Mutating a nanobody against a DUF6966 protein

The starting design is a 118-residue nanobody, numbered sequentially along its chain. Its target is a DUF6966 domain-containing protein from Candidatus Berkiella cookevillensis, possibly just one domain of it. All structures are computed, and each mutation's effect is inferred from how a model rates the interface, with nothing measured.

Target sequence: MCKRRKVTQSEEMIKIIKEIMILIEYDYIGKENRYYKYFEIVLERLNKPHDLKKMVKELRGLFGGMGTFNDFLLHKDLVTLLIEENDRLEEQKENLFSLCEEILGSDFK

Starting nanobody: QVQLVESGGGLVQPGGSLRLSCAASGFIFRLRGFNWYRQVPGQGLEWVTSITRSGIIRYADSVKGRFTVSRDNPKSTVSLQMNSLKPEDTGVYYCMAFGFGRGGGLHWGQGTQVTVSS

Backbone model:
Amino acid sequence: MCKRRKVTQSEEMIKIIKEIMILIEYDYIGKENRYYKYFEIVLERLNKPHDLKKMVKELRGLFGGMGTFNDFLLHKDLVTLLIEENDRLEEQKENLFSLCEEILGSDFK
Amino acid sequence: QVQLVESGGGLVQPGGSLRLSCAASGFIFRLRGFNWYRQVPGQGLEWVTSITRSGIIRYADSVKGRFTVSRDNPKSTVSLQMNSLKPEDTGVYYCMAFGFGRGGGLHWGQGTQVTVSS
Repeated sequence: MCKRRKVTQSEEMIKIIKEIMILIEYDYIGKENRYYKYFEIVLERLNKPHDLKKMVKELRGLFGGMGTFNDFLLHKDLVTLLIEENDRLEEQKENLFSLCEEILGSDFK
Repeated sequence: QVQLVESGGGLVQPGGSLRLSCAASGFIFRLRGFNWYRQVPGQGLEWVTSITRSGIIRYADSVKGRFTVSRDNPKSTVSLQMNSLKPEDTGVYYCMAFGFGRGGGLHWGQGTQVTVSS
């Protein structure tokens, strides 16, 4: 019987964050966007030894209220929203949030 | 105006079942993810489950296999089926609407009490 490797929560978070960064590149500001730069730092930390629960507690600020990553939308230019790309981004925001909640809950044991 | 109203709480014996509902109004229901939280005395606010706009679901380890979340977009409701209830499930259960973008935000209901006692 072949051994099947289970995807870790850190690996799942890396995948979601990479998808979010790809979506941010569609924004007219591109990689200069402050959230892109923030997620680059998070991704680097996830690829090194880390305390995932501690990192997730820091990440909660992305979802802590109005004026955060929660309100960020992708634009093609100063006035034009990227409709399909924003729909994809909203799903990944929800996916990241729920993974963060799962990580904090799973460490409760 | 955004409203979330939880219902279906009550007193139940260990091993029993309850079905909670969250009725939502004042926003486009299908464009939001939803969460259930519970306030357990002495434990703080605990995340229970999430369901995304497309139906991706996650559960806290403490409820996996016993709780089932679902959404009914036409009826603008989210439901939480709670089976095999334990005393540790006692608390006030809150529905939270999770949305992003212009006009988006975090919206909480007022809660419904669930009491599991022998």

The nanobody sits against an acidic, helical face. In CDR2, Thr52 and Ser54 hydrogen-bond to target Glu91, Arg53 pairs with target Asp87 and Glu94, and Arg58 with target Glu12 and Glu102. The backbone of CDR1's Gly33 bonds to target Glu94, while framework Tyr37 and Trp47 meet target Glu101. CDR3 brings Met96 and Phe98 against target Phe97, and Phe98 and Phe100 against target Phe63. Each variant is made from the best design so far and compared with it.

Problem. What does G101S do in CDR3?

Solution. The variant ranks far worse. Gly101 makes a backbone hydrogen bond with target Asn70, and with serine the model finds no reliable placement for the nanobody. This loop may depend on a backbone shape that glycine adopts more easily.

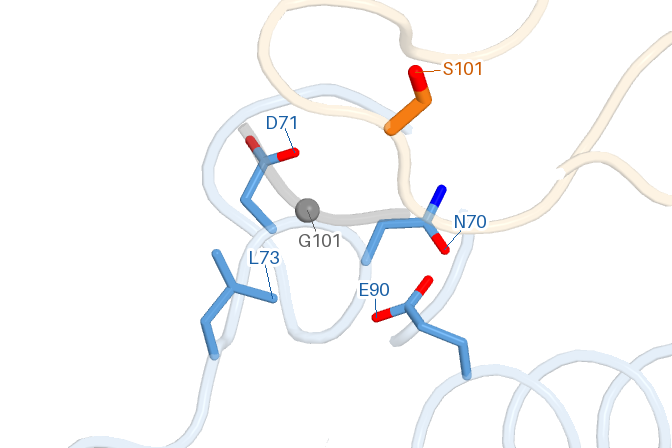
G101S is overlaid on the earlier pose near target Asn70 and Asp71, with the old side chain gray, the new one orange and target residues blue. Dashes in these pictures mark polar contacts in a single prediction; the discussion ignores those that don't recur across predictions.

Problem. How does S50Y, in CDR2, fare?

Solution. Predicted affinity decreases sharply. Ser50 only grazes target Ser98, and the tyrosine variant has no dependable pose. A light contact need not mean there is room for a ring.

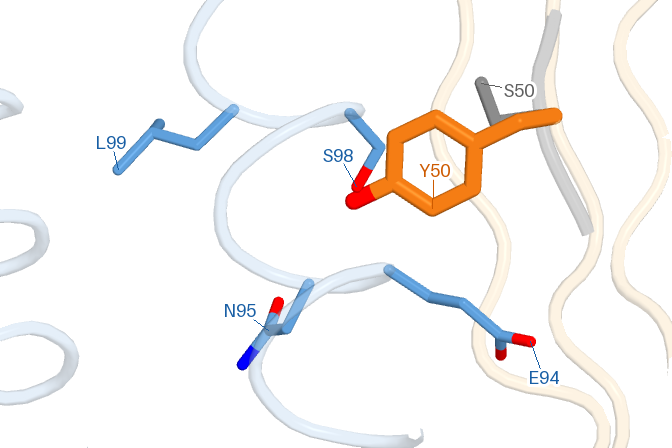
S50Y is overlaid on the earlier pose near target Asn95 and Ser98.

Problem. What follows from I56R, also in CDR2?

Solution. It ranks better and is carried forward. Ile56 hardly reaches target Glu91, whereas arginine forms a salt bridge with it and rests against target Asn95. Binder Thr52 also settles against Glu91. The added positive charge plausibly outweighs a new, unfavorable approach of binder Asp61 to target Glu102.

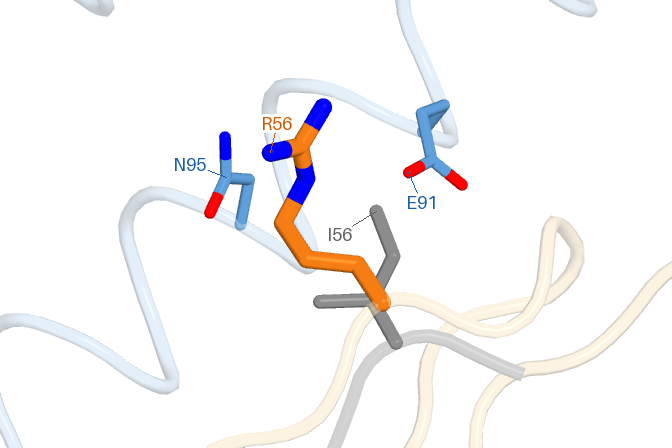
I56R is shown with target Glu91 and Asn95.

Problem. And R58S, further along CDR2?

Solution. This is expected to reduce affinity greatly. Arg58 forms salt bridges with target Glu12 and Glu102, hydrogen-bonds to Asn95 and Ser98, and lies against Leu99. Short, neutral serine is unlikely to replace that network, and the model cannot place the variant with confidence.

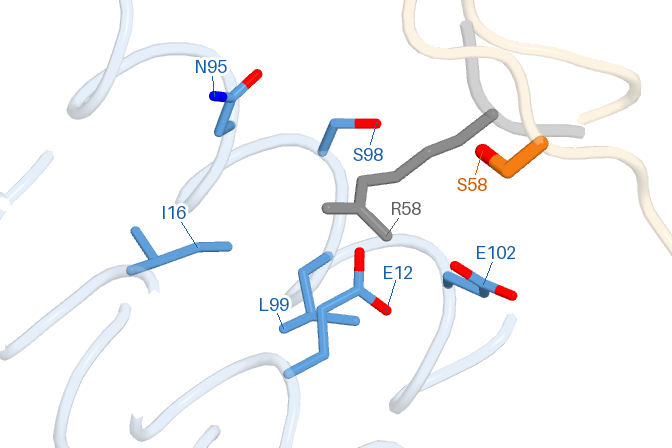
R58S is shown with target Glu12, Asn95, Ser98 and Glu102.

Problem. How does CDR3 respond to G104L?

Solution. The variant ranks far worse. Gly104 brushes target Gly64, while leucine merely brushes target Asn70. The pose shifts, breaking binder Gly33's bond to target Glu94 and drawing binder Thr52 and Arg53 off target Glu91. The bulk apparently disturbs the fit without finding a pocket.

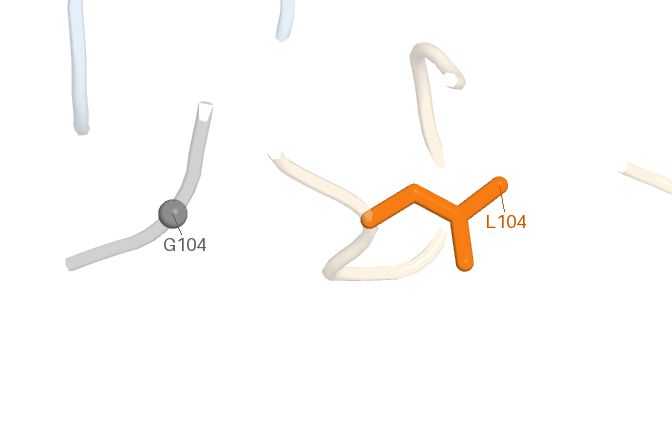
G104L is shown with the old binder overlaid on the new pose and no target residue near enough to draw.

Problem. What happens with N35F, in CDR1?

Solution. Predicted affinity increases, and this becomes the best design so far. Asn35 scarcely meets target Phe97, but phenylalanine fits against both Phe97 and Ser98. An aromatic partner seems to suit this patch, even though binder Met96 loses its contact with Phe97.

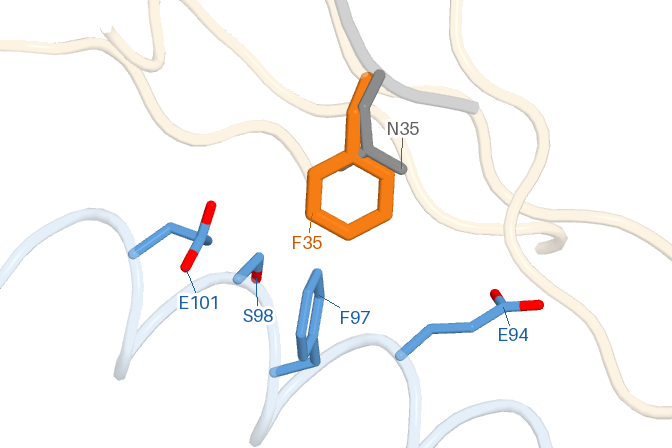
N35F is shown with target Phe97 and Ser98.

Problem. Where does G33S, also in CDR1, leave the design?

Solution. It ranks far worse. Glycine's backbone hydrogen bond to target Glu94 gives way to simple contact with serine, and binder Thr52 and Arg53 lose their hold on target Glu91. Even a small side chain here seems to unsettle CDR2.

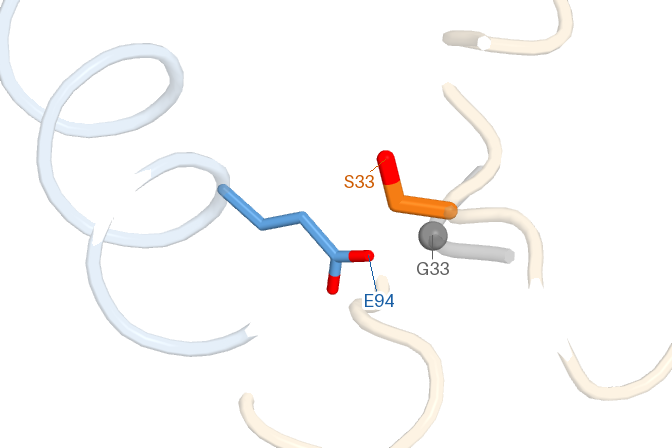
G33S is shown with target Glu94.

Problem. What is the effect of G99Q in CDR3?

Solution. Predicted affinity decreases. In the best design so far, Gly99's backbone hydrogen-bonds to target Asn70, which glutamine only skims. Binder Phe100 gains contacts, but binder Arg53 loses its salt bridge to target Glu94, apparently a poor trade.

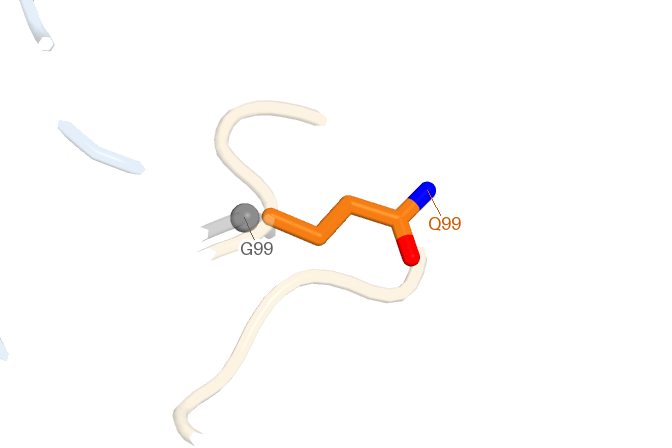
G99Q is shown with no target residue near enough to draw.

Problem. How does L106M, late in CDR3, compare?

Solution. The variant ranks better, so the mutation stays. Leu106 has no consistent contact with the target, whereas methionine lies against target Phe97. Its longer, unbranched side chain probably reaches a ring that leucine cannot.

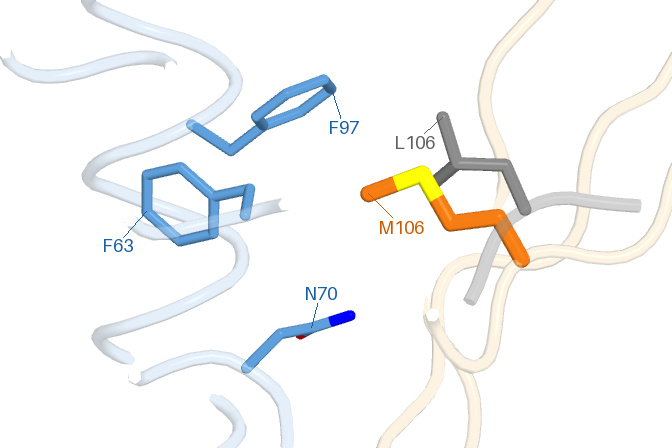
L106M is shown with target Phe63, Asn70 and Phe97.

Problem. What does S54D do in CDR2?

Solution. It is expected to reduce affinity. Ser54 hydrogen-bonds to target Glu91 through both backbone and side chain, while aspartate puts a negative charge beside that glutamate. Binder Thr52 also loses its bond to Glu91. Repulsion likely outweighs the new bonds from binder Ser50 and Arg56 to target Ser98 and Asn95, respectively.

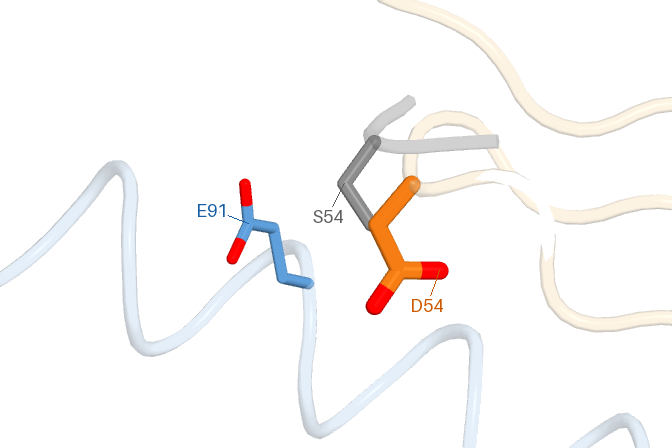
S54D is shown with target Glu91.

Problem. How does G33S fare now that Met106 is present?

Solution. Again it ranks far worse. This time serine hydrogen-bonds to target Glu94, in place of glycine's backbone bond, and binder Arg53 gains a salt bridge to target Glu90. Yet binder Thr52 and Arg53 again let go of target Glu91, which may be the larger cost.

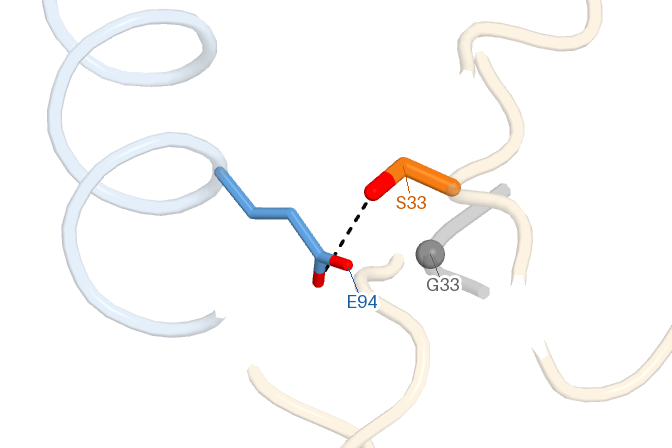
G33S is shown beside target Glu94 in the design carrying Met106.

Problem. What about G101S in this same background?

Solution. Predicted affinity is essentially unchanged. By now Gly101 only brushes target Asn70 and Asp71, and serine makes no lasting contact. The backbone bond of the starting design is already gone, which may be why a once damaging mutation is tolerated. It is not kept.

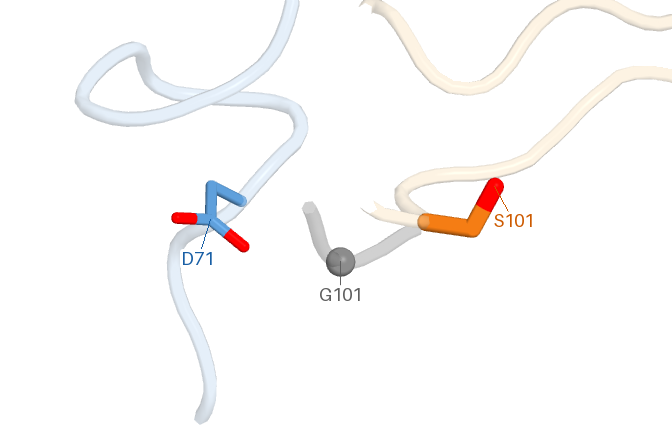
G101S is shown with target Asp71.

Problem. What comes of G33Q in CDR1?

Solution. The variant ranks worse. In place of glycine's backbone bond, glutamine lies along target Glu94 and hydrogen-bonds to that residue's backbone. Despite gains elsewhere, binder Thr52 once more loses target Glu91. Glutamine costs less than serine, so size alone cannot explain this position; the disturbed Glu91 contact is the common thread.

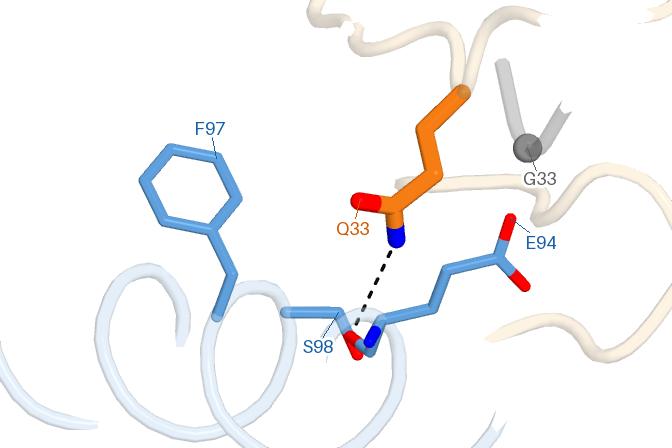
G33Q is shown with target Glu94, Phe97 and Ser98.

Problem. And R32K, next door in CDR1?

Solution. It ranks about the same and is not adopted. Arginine and lysine carry the same charge, and each only grazes target Glu94. A new hydrogen bond from binder Ser50 to target Ser98 makes no evident difference.

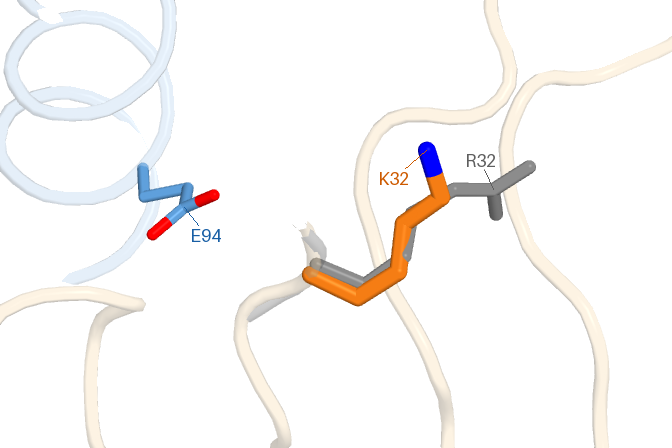
R32K is shown with target Glu94.

Problem. What does F35N, restoring the original CDR1 residue, do?

Solution. Predicted affinity decreases steeply. Phenylalanine's fit against target Phe97 and Ser98 shrinks to a glancing touch on Phe97. Binder Met96 returns to Phe97 and binder Phe100 gains contacts, without making up the loss. This supports the ring at 35 as the source of the earlier gain.

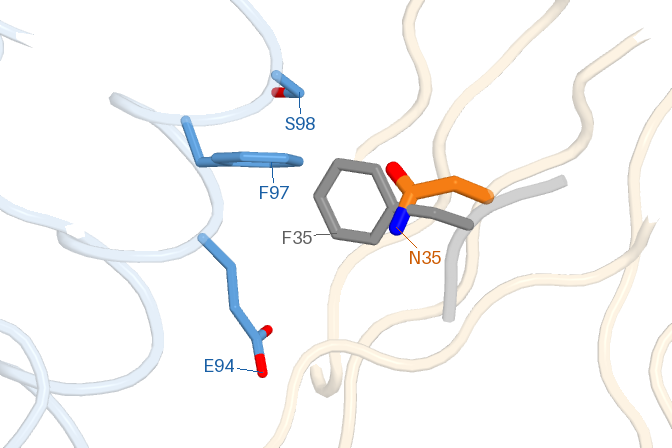
F35N is shown with target Phe97 and Ser98.

Problem. How does R58Y fare in CDR2?

Solution. It ranks far worse, and no trustworthy pose emerges. Tyrosine has bulk and can hydrogen-bond, but cannot reproduce arginine's salt bridges to target Glu12 and Glu102. With both a small and a large neutral residue faring badly, charge and reach are the likely requirements.

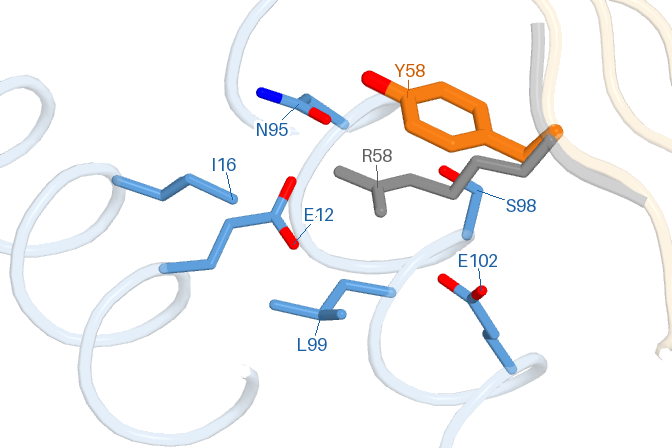
R58Y is overlaid on the earlier pose near target Glu12 and Glu102.

Problem. What follows from S50P in CDR2?

Solution. A large reduction in affinity is expected. Serine's slight contact with target Ser98 hardly explains why the proline variant cannot be placed reliably. Proline may distort the strand, and like tyrosine it replaces a small, polar residue where space could be tight.

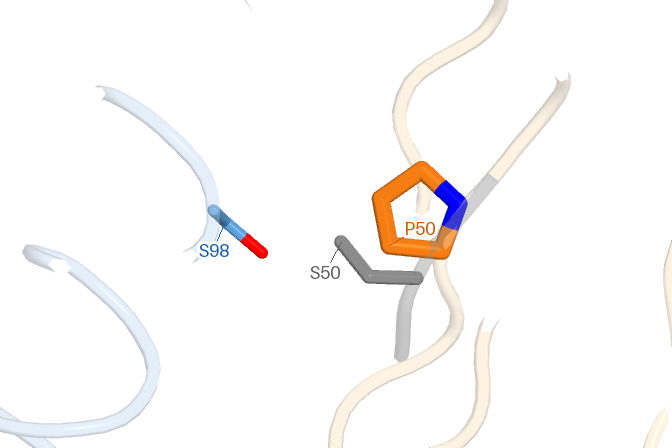
S50P is shown with target Ser98.

Problem. What happens with F35W in CDR1?

Solution. Predicted affinity increases, and the mutation is kept. Phenylalanine rests against target Phe97 and Ser98; tryptophan keeps Phe97, extends to Glu94 and hydrogen-bonds to Ser98. Binder Arg32 gains a salt bridge to target Glu90, and binder Ser50 a bond to Ser98. Binder Arg53 gives up its salt bridge to Glu94, and Arg58 its bond to Ser98, but the broader ring with its hydrogen-bond donor seems worth the exchange.

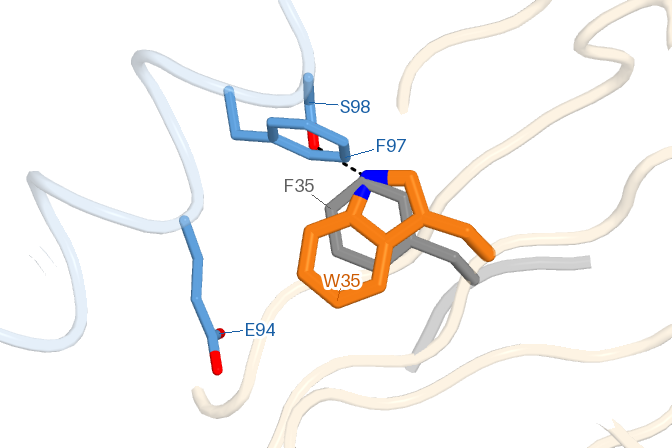
F35W is shown with target Glu94, Phe97 and Ser98.

Problem. How does F98Y, in CDR3, compare?

Solution. The variant ranks worse. Tyrosine keeps phenylalanine's contacts with target Phe63 and Phe97 and adds a hydrogen bond to Phe63's backbone. Binder Phe100 gains contacts too, but binder Arg32 loses its salt bridge to target Glu90. That loss may contribute, though the contacts do not fully explain the result.

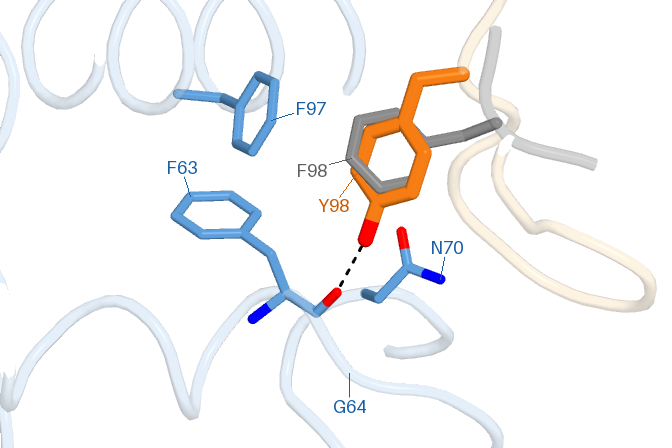
F98Y is shown with target Phe63, Gly64 and Phe97.

The best design overall carries I56R, L106M and N35W, the last reached by way of phenylalanine. It ranks far better than the start, and its interface is predicted with confidence.

Final nanobody: QVQLVESGGGLVQPGGSLRLSCAASGFIFRLRGFWWYRQVPGQGLEWVTSITRSGRIRYADSVKGRFTVSRDNPKSTVSLQMNSLKPEDTGVYYCMAFGFGRGGGMHWGQGTQVTVSS

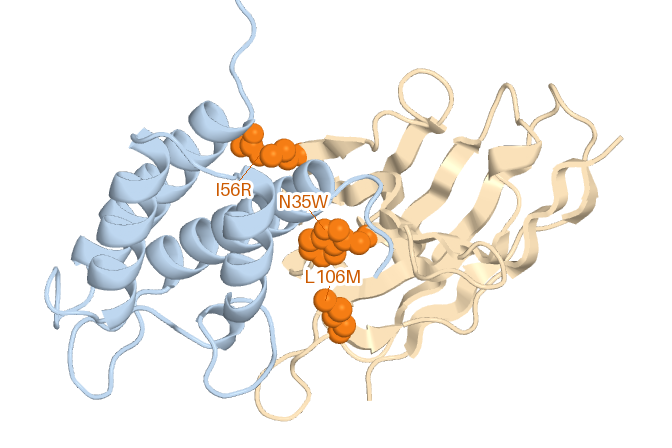
The final complex shows the target in pale blue and the binder in pale orange, with side chains that differ from the start as orange spheres.

For this target, the predictions favor long, positive side chains facing the acidic helical surface: binder Arg58 toward target Glu12 and Glu102, and Arg56 toward Glu91. Arg53 and Arg32 add salt bridges to target Asp87 and Glu90 in the final model, though their individual worth is less certain. Small, neutral hydrogen-bond donors at binder 52 and 54 suit Glu91. Around target Phe97, the predictions favor a large aromatic at binder 35, ideally tryptophan, with methionine at 106 and phenylalanine rather than tyrosine at 98.

They also favor keeping serine at binder 50 and glycine at 33, 99 and 104, while the need for glycine at 101 depends on the background. The changes to avoid are a negative charge beside target Glu91, a neutral residue at binder 58, and new contacts that come at the expense of CDR2's hold on Glu91.